# Helical minibinder variants against the MGS-like domain of carbamoyl phosphate synthase

A methionine projects from a helix of the target, its flexible, nonpolar side chain lying among the leucines and isoleucine of an 84-residue minibinder. The target is the MGS-like domain of the carbamoyl phosphate synthase large chain from Staphylococcus aureus. All structures and binding outcomes here are computed, and none has been checked by experiment.

Target sequence: VEVKDHGTVLMTVSDKDKEEVVKLAQRLNEVGYKILATSGTANKLAEYDIPAEVVGKIGGENDLLTRIQNGDVQIVINTMTKGKEVERDGFQIRRTTVENGIPCLTSLDTANALTNVIESMTFTMRQM

Starting binder: SFMERLIKKIARLLIALFIEAMKETGDEEEGRLLLKFLVKNLSKSTQEKLIVAIEKVEPEYEGKPEDYRLFKMFKRLFKEFAAE

Here is the predicted structure of the unmutated complex.
């Protein structure tokens, strides 16, 4: 029994979520996921030596929407559409992600649940 | 039995993830995409074992009507993607 346990996750989270996302990024990186992140999120991850490729904002160089559209991303964690820090770009990211058939997680609670699943699948594969 | 317990644990985690995602977004399409991604990254053997485990844990979700509605949606979608 095999489970694929690698891929690329795009992370773009609101300021209030940046401390908590570090723990999730560490866990996903440890099971083999590569991380793409917007600059604010990537800067926070870098404080904890978590490797992440920086992607640009919509319309910029190395644009995150282009990376989504090119199939470079398998999961998006985007909390920019939740809470009091709602941003217009967050809704566009969510819409584009869904339109390209990619799962979009809009809170850290849901992202934590996903991480639990991935870790358990990885552990079960190693027991086989 | 050890493997059966691990498969049941994965089943419960998948169900919890789906329920959380659905409650948060209220959007069936986003929940479907997430589940499709997860199912398609499993071998056919694992999918079959998970279907059995999902059936075995179903009574655990019957206590709250909203959770049970979402559980039934999860079960139908899981089987659908596994059959593709």
């Amino acid at each position: 029994v095999e489970v694929k346990d690698h891929g690329t996750v795009l992370m773009t989270v609101s300021d209030k979520d940046k401390e908590e996302v570090v723990k999730l990024a560490q866990r996903l990186n440890e099971v083999g996921y590569k991380i793409l992140a917007t600059s604010g999120t990537a800067n926070k991850l870098a404080e904890y030596d978590i490797p992440a490729e920086v992607v640009g904002k919509i319309g910029g160089e190395n644009d995150l929407l282009t990376r989504i559209q090119n199939g470079d991303v398998q999961i998006v964690i985007n909390t920019m559409t939740k809470g009091k820090e709602v941003e217009r770009d967050g809704f566009q990211i969510r819409r584009t992600t869904v339109e390209n058939g990619i799962p979009c997680l809009t809170s850290l609670d849901t992202a934590n649940a996903l991480t639990n699943v991935i870790e358990s699948m990885t552990f079960t594969m190693r027991q086989m | 039995s050890f493997m059966e317990r691990l498969i049941k644990k994965i089943a419960r985690l998948l169900i919890a993830l789906f329920i959380e995602a659905m409650k948060e977004t209220g959007d069936e399409e986003e929940g479907r995409l997430l589940l499709k991604f997860l199912v398609k990254n499993l071998s056919k053997s694992t999918q079959e074992k998970l279907i059995v485990a999902i059936e075995k844990v179903e009574p655990e979700y019957e206590g709250k009507p909203e959770d049970y509605r979402l559980f039934k949606m999860f079960k139908r979608l899981f089987k659908e993607f596994a059959a593709e």

Binder helix 1 runs along the target helix bearing this methionine, Met121, while helix 2 crosses a patch around target Val98 and Pro103. Each round mutates the best design so far and is compared with it. Mutations are carried forward only where stated.

## Helix 2 and the loop into helix 3

In round 1, Leu42→His leaves predicted binding unchanged. Either residue rests against target Met121 from the loop after helix 2, so this contact appears not to require an aliphatic side chain.

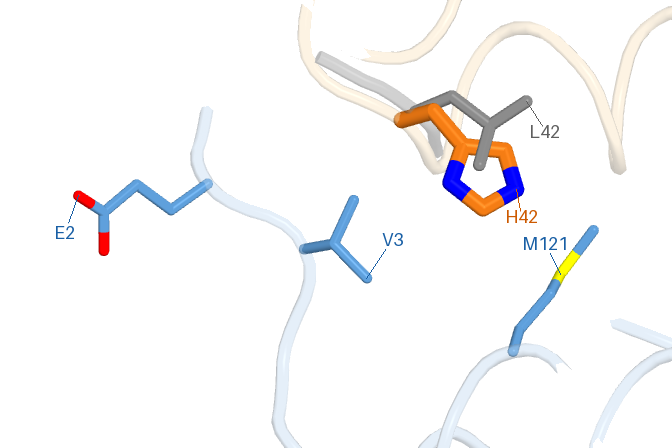
Leu42→His beside target Glu2, Val3 and Met121, with the old side chain gray, the new one orange and target residues blue. Each close-up shows one of several predicted models, with close polar atoms joined by dashes; a bond that most other predictions lack is treated as absent in the text.

Round 2 tests Phe37→Gln in helix 2, which is predicted to be tolerated. Glutamine keeps the ring's contacts with target Gln74 and Pro103 and loses Ile75; a new hydrogen bond to the Gln74 backbone may compensate.

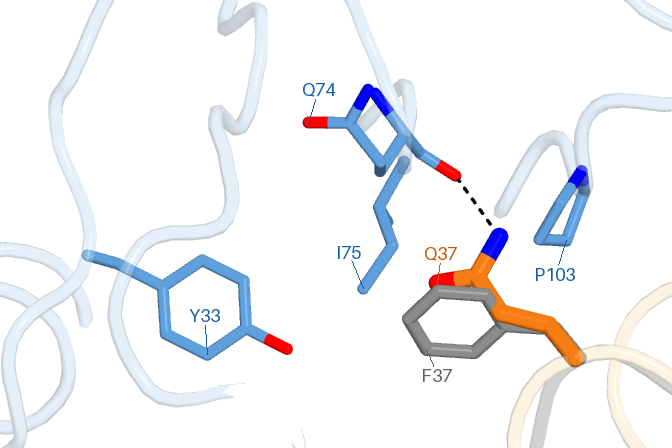
Phe37→Gln with target Gln74, Ile75 and Pro103.

With Leu38→Val in round 3, predicted affinity is about the same. This helix 2 position exchanges one nonpolar partner, target Leu114, for another, Met121.

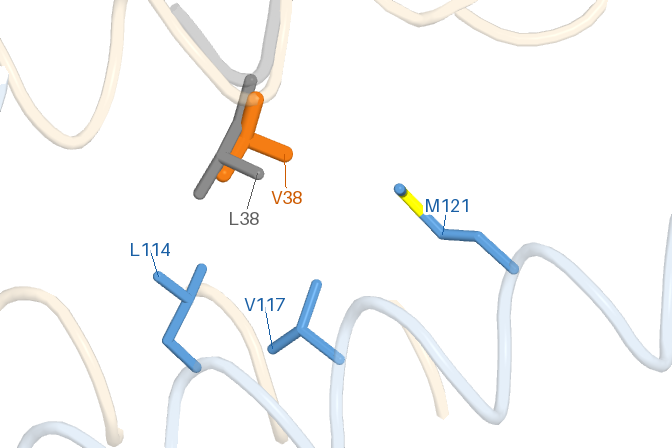
Leu38→Val with target Leu114, Val117 and Met121.

Round 4 combines Leu13→Asn/Ser43→Ala/Thr46→Phe/Lys49→Tyr, and the variant is equivalent by the score. In helix 3, Phe46 lies against target Met121, Thr124, Met125 and Met128, and Tyr49 also reaches Met128. These gains may be offset by losing Thr46's contact with target Val1 and Ser43's backbone hydrogen bond to target Glu2. Position 13 stays peripheral.

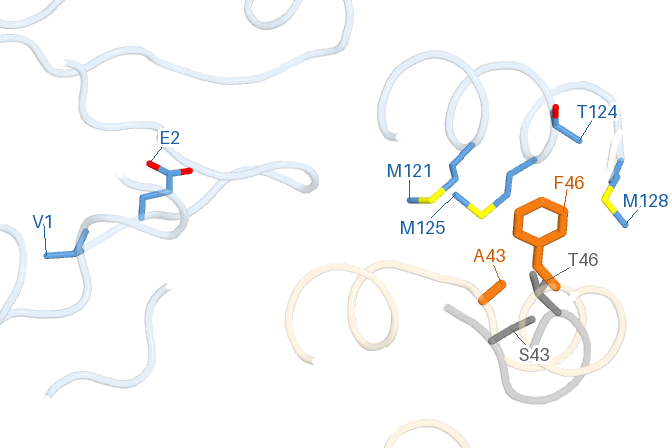
Thr46→Phe and Ser43→Ala with target Val1, Glu2, Met121 and Met128.

## Around target Val117 and Met121, and a distant binder loop

In round 5, Leu14→Met improves predicted binding and is carried forward. Leucine in this helix 1 position touches target Val117 and Met121, whereas methionine touches only Val117. The unbranched chain may fit more comfortably, but the contacts alone do not explain the gain.

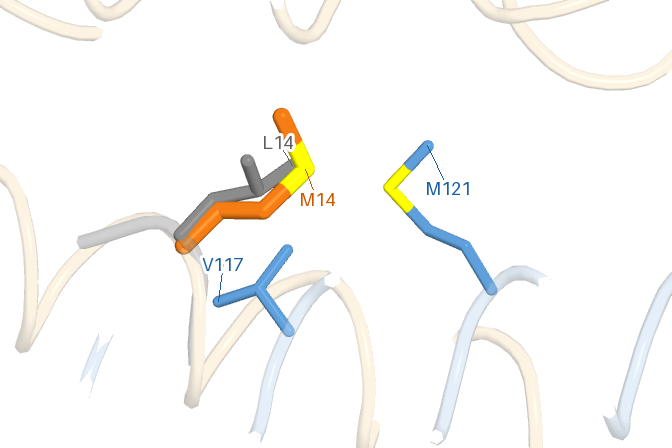
Leu14→Met with target Val117 and Met121.

Lys64→Asn, in round 6, leaves predicted affinity where it was. Neither side chain makes lasting contact with the target from this loop.

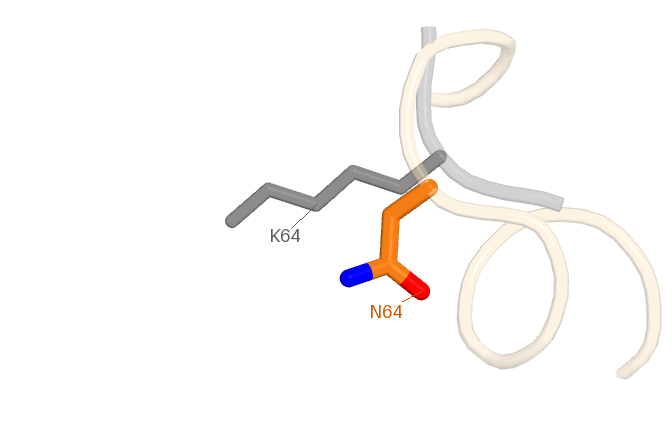
Lys64→Asn, with no target residue near enough to draw.

Round 7 introduces Asn41→Met; predicted affinity is slightly higher, and the mutation is kept. This helix 2 residue switches from target Lys4 to Met121, which binder Met14 and Leu38 now also touch. Fuller enclosure of the target methionine plausibly accounts for the small benefit.

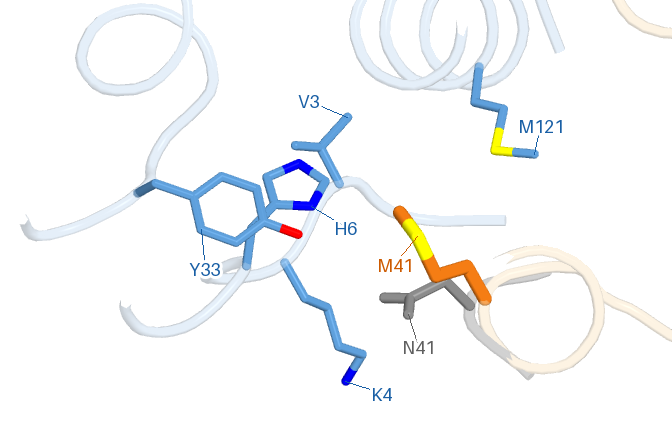
Asn41→Met with target Lys4, Tyr33 and Met121.

Leu13→Pro in round 8 is predicted to be tolerated. Position 13 loses target Asn116 and binder Met14 loses target Val117 and Met121, while the backbone of binder Lys9 gains a hydrogen bond to target Ser120. Proline usually disrupts helices, so this tolerance should not be generalized.

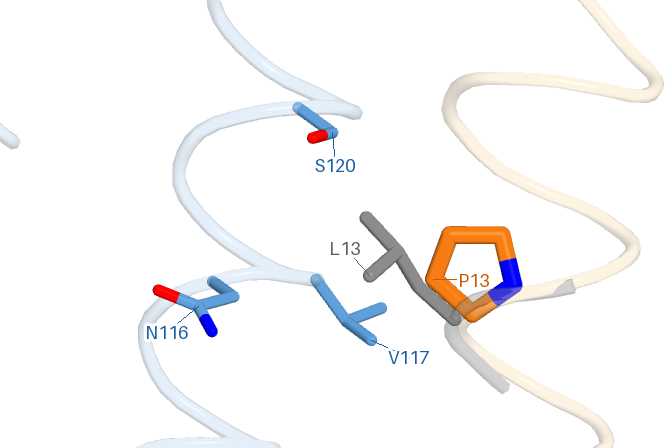
Leu13→Pro with target Asn116, Val117 and Ser120.

## The face formed by helices 1 and 2

Round 9 applies Ile10→Leu/Ala21→Phe/Leu33→Ile/Met41→Gln. The variant is superior by the score and becomes the best design so far. Leu10 retains target Ser120, Met121 and Thr124. Phe21 reaches target Leu105, where alanine only grazed Thr110, and Ile33 adds target Pro103 to its neighbors. Gln41 stays against target Met121 and hydrogen-bonds to target Tyr33. Better coverage of the nonpolar target loop may contribute, but no single mutation can be credited.

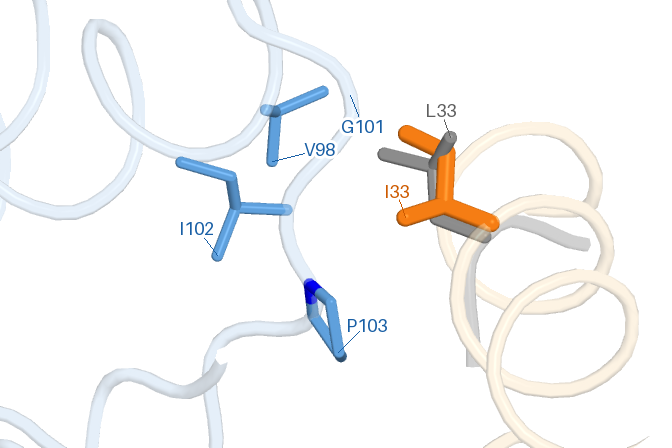
Leu33→Ile with target Val98, Gly101, Ile102 and Pro103.

After Leu17→Ile in round 10, predicted binding is unchanged. Both isomers sit against target Ala113, Leu114 and Val117, suggesting that this nonpolar surface accepts either branching pattern.

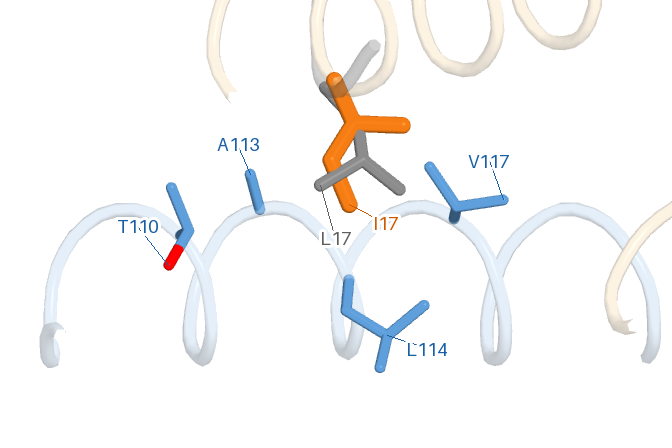
Leu17→Ile with target Ala113, Leu114 and Val117.

Round 11, Phe2→Gln, yields similar predicted affinity. The start of helix 1 gives up a contact with target Phe123, and binder Gln41 loses its hydrogen bond to target Tyr33. Neither interaction therefore seems essential.

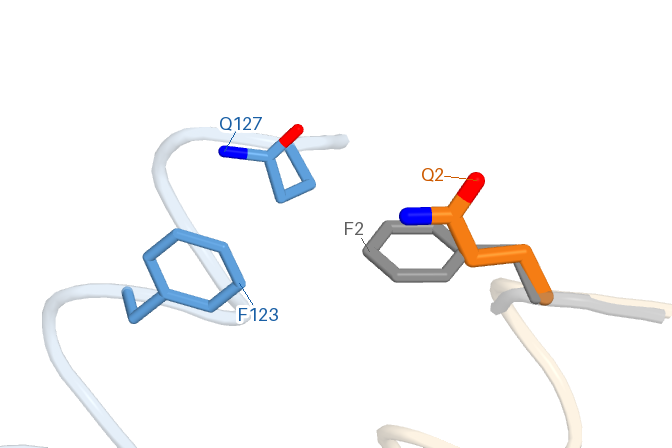
Phe2→Gln with target Phe123 and Gln127.

In round 12, Glu20→Leu makes no appreciable difference to predicted binding. Leucine removes a negative charge beside target Asp109 while still touching it and Thr110. The repulsion may be weak, perhaps because water screens it.

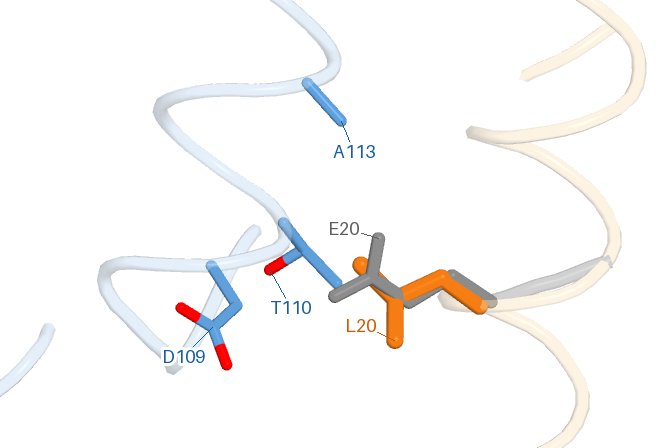
Glu20→Leu with target Asp109, Thr110 and Ala113.

Round 13 brings Met3→Leu/Leu10→Tyr/Glu24→His/Thr25→Asp to helix 1, a combination predicted to be damaging. Leu3 lacks methionine's contacts with target Gln127 and Met128, and the bulkier Tyr10 trades target Thr124 for Val117. His24 loses the hydrogen bonds to target Ser107 and Thr110, although Asp25 now bonds to both, as well as to target Thr106 and Arg94. Poorer packing near the end of the target helix could be responsible, but the effects cannot be separated.

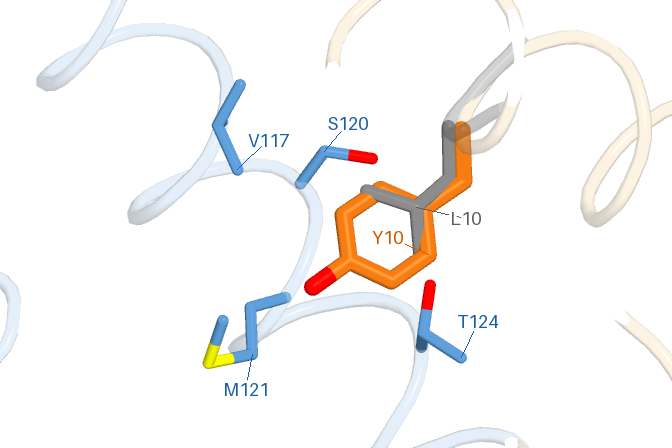
Leu10→Tyr with target Val117, Ser120, Met121 and Thr124.

Leu38→Ala, in round 14, is neutral by the score. The shortened side chain loses target Val117, while binder Met14 picks up target Met121 and binder Leu34 picks up target Leu114. Neighbors apparently make up for the missing bulk.

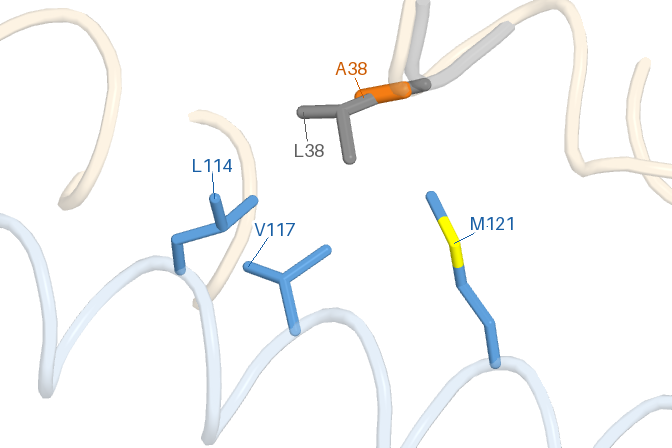
Leu38→Ala with target Leu114, Val117 and Met121.

Round 15 tests Phe21→Ile, and predicted affinity holds steady. Isoleucine maintains the contact with target Leu105 and adds Thr110, so an aromatic ring seems unnecessary here.

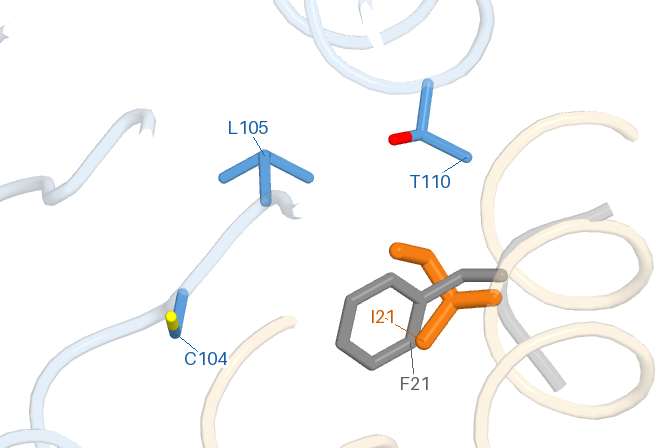
Phe21→Ile with target Cys104, Leu105 and Thr110.

## The flanks of the interface

In round 16, Leu13→Ser/Met14→Tyr/Glu30→Asp/Leu42→Ile reduces predicted binding. Ser13 loses target Asn116, and Ile42 keeps target Met121 but loses Met125. Asp30 preserves the salt bridge to target Arg94 without reaching Val98, while Tyr14 still meets target Val117. Binder Phe21 also shifts from target Leu105 to Thr110. Thinner packing or crowding by the tyrosine could explain the decline, but neither is tested alone.

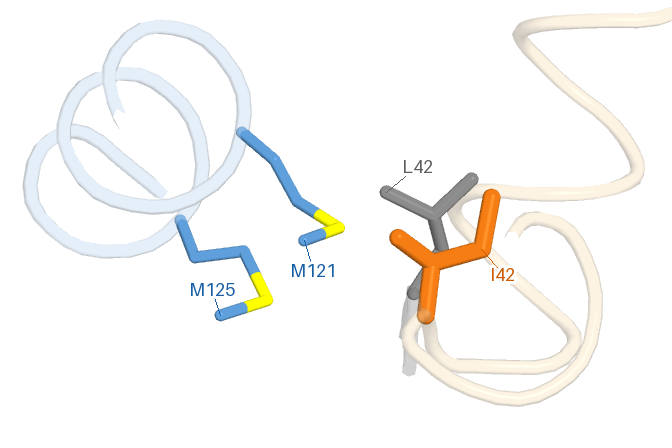
Leu42→Ile with target Met121 and Met125.

Ser45→Glu in round 17 leaves predicted binding unchanged. The longer helix 3 side chain lies against target Met128, which serine only brushes, but this peripheral contact appears to add little.

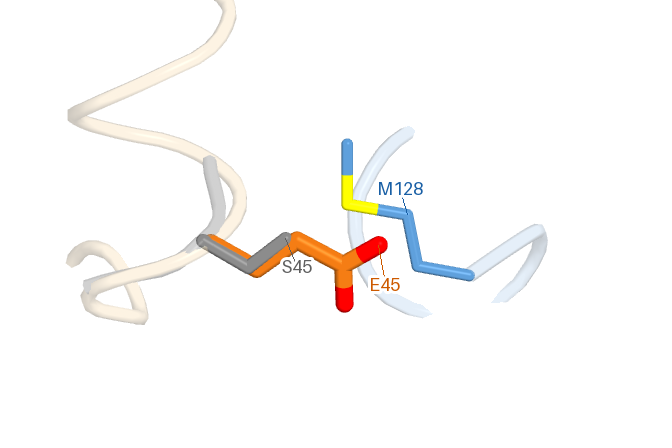
Ser45→Glu with target Met128.

## The interface as a whole

The best design overall is that of round 9, and it is far superior to the starting binder by the score. It carries Ile10→Leu/Leu14→Met/Ala21→Phe/Leu33→Ile/Asn41→Gln.

Final binder: SFMERLIKKLARLMIALFIEFMKETGDEEEGRILLKFLVKQLSKSTQEKLIVAIEKVEPEYEGKPEDYRLFKMFKRLFKEFAAE

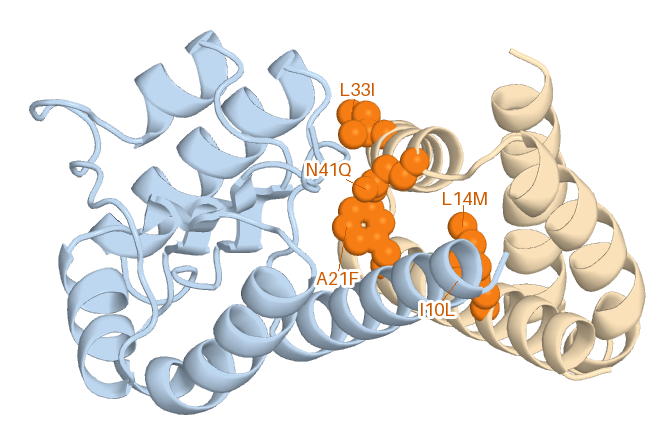
The final complex, with the target pale blue, the binder pale orange and side chains that differ from the start as orange spheres.

The predictions favor a continuous nonpolar stripe on binder helix 1. Met3, Leu6, Leu10, Met14 and Leu17 follow the target from Met128 back to Ala113, and phenylalanine or isoleucine at position 21 covers target Leu105. Methionine at position 14 has the clearest individual support.

On helix 2, they favor Ile33 and Leu34 around target Pro103, and a long side chain at position 41, such as methionine or glutamine, that reaches target Met121. The best design also keeps polar anchors at the rim: binder Glu30 pairs with target Arg94, and binder Glu24 hydrogen-bonds to target Ser107 and Thr110.

Binder positions 2, 20, 37, 38 and 42 each accept quite different side chains, and extra helix 3 contact with target Met128 brings no predicted gain. The changes to avoid are combinations that place tyrosine in the nonpolar stripe, at position 10 or 14, while giving up packing at its edges, although the tyrosines themselves are not established as the cause.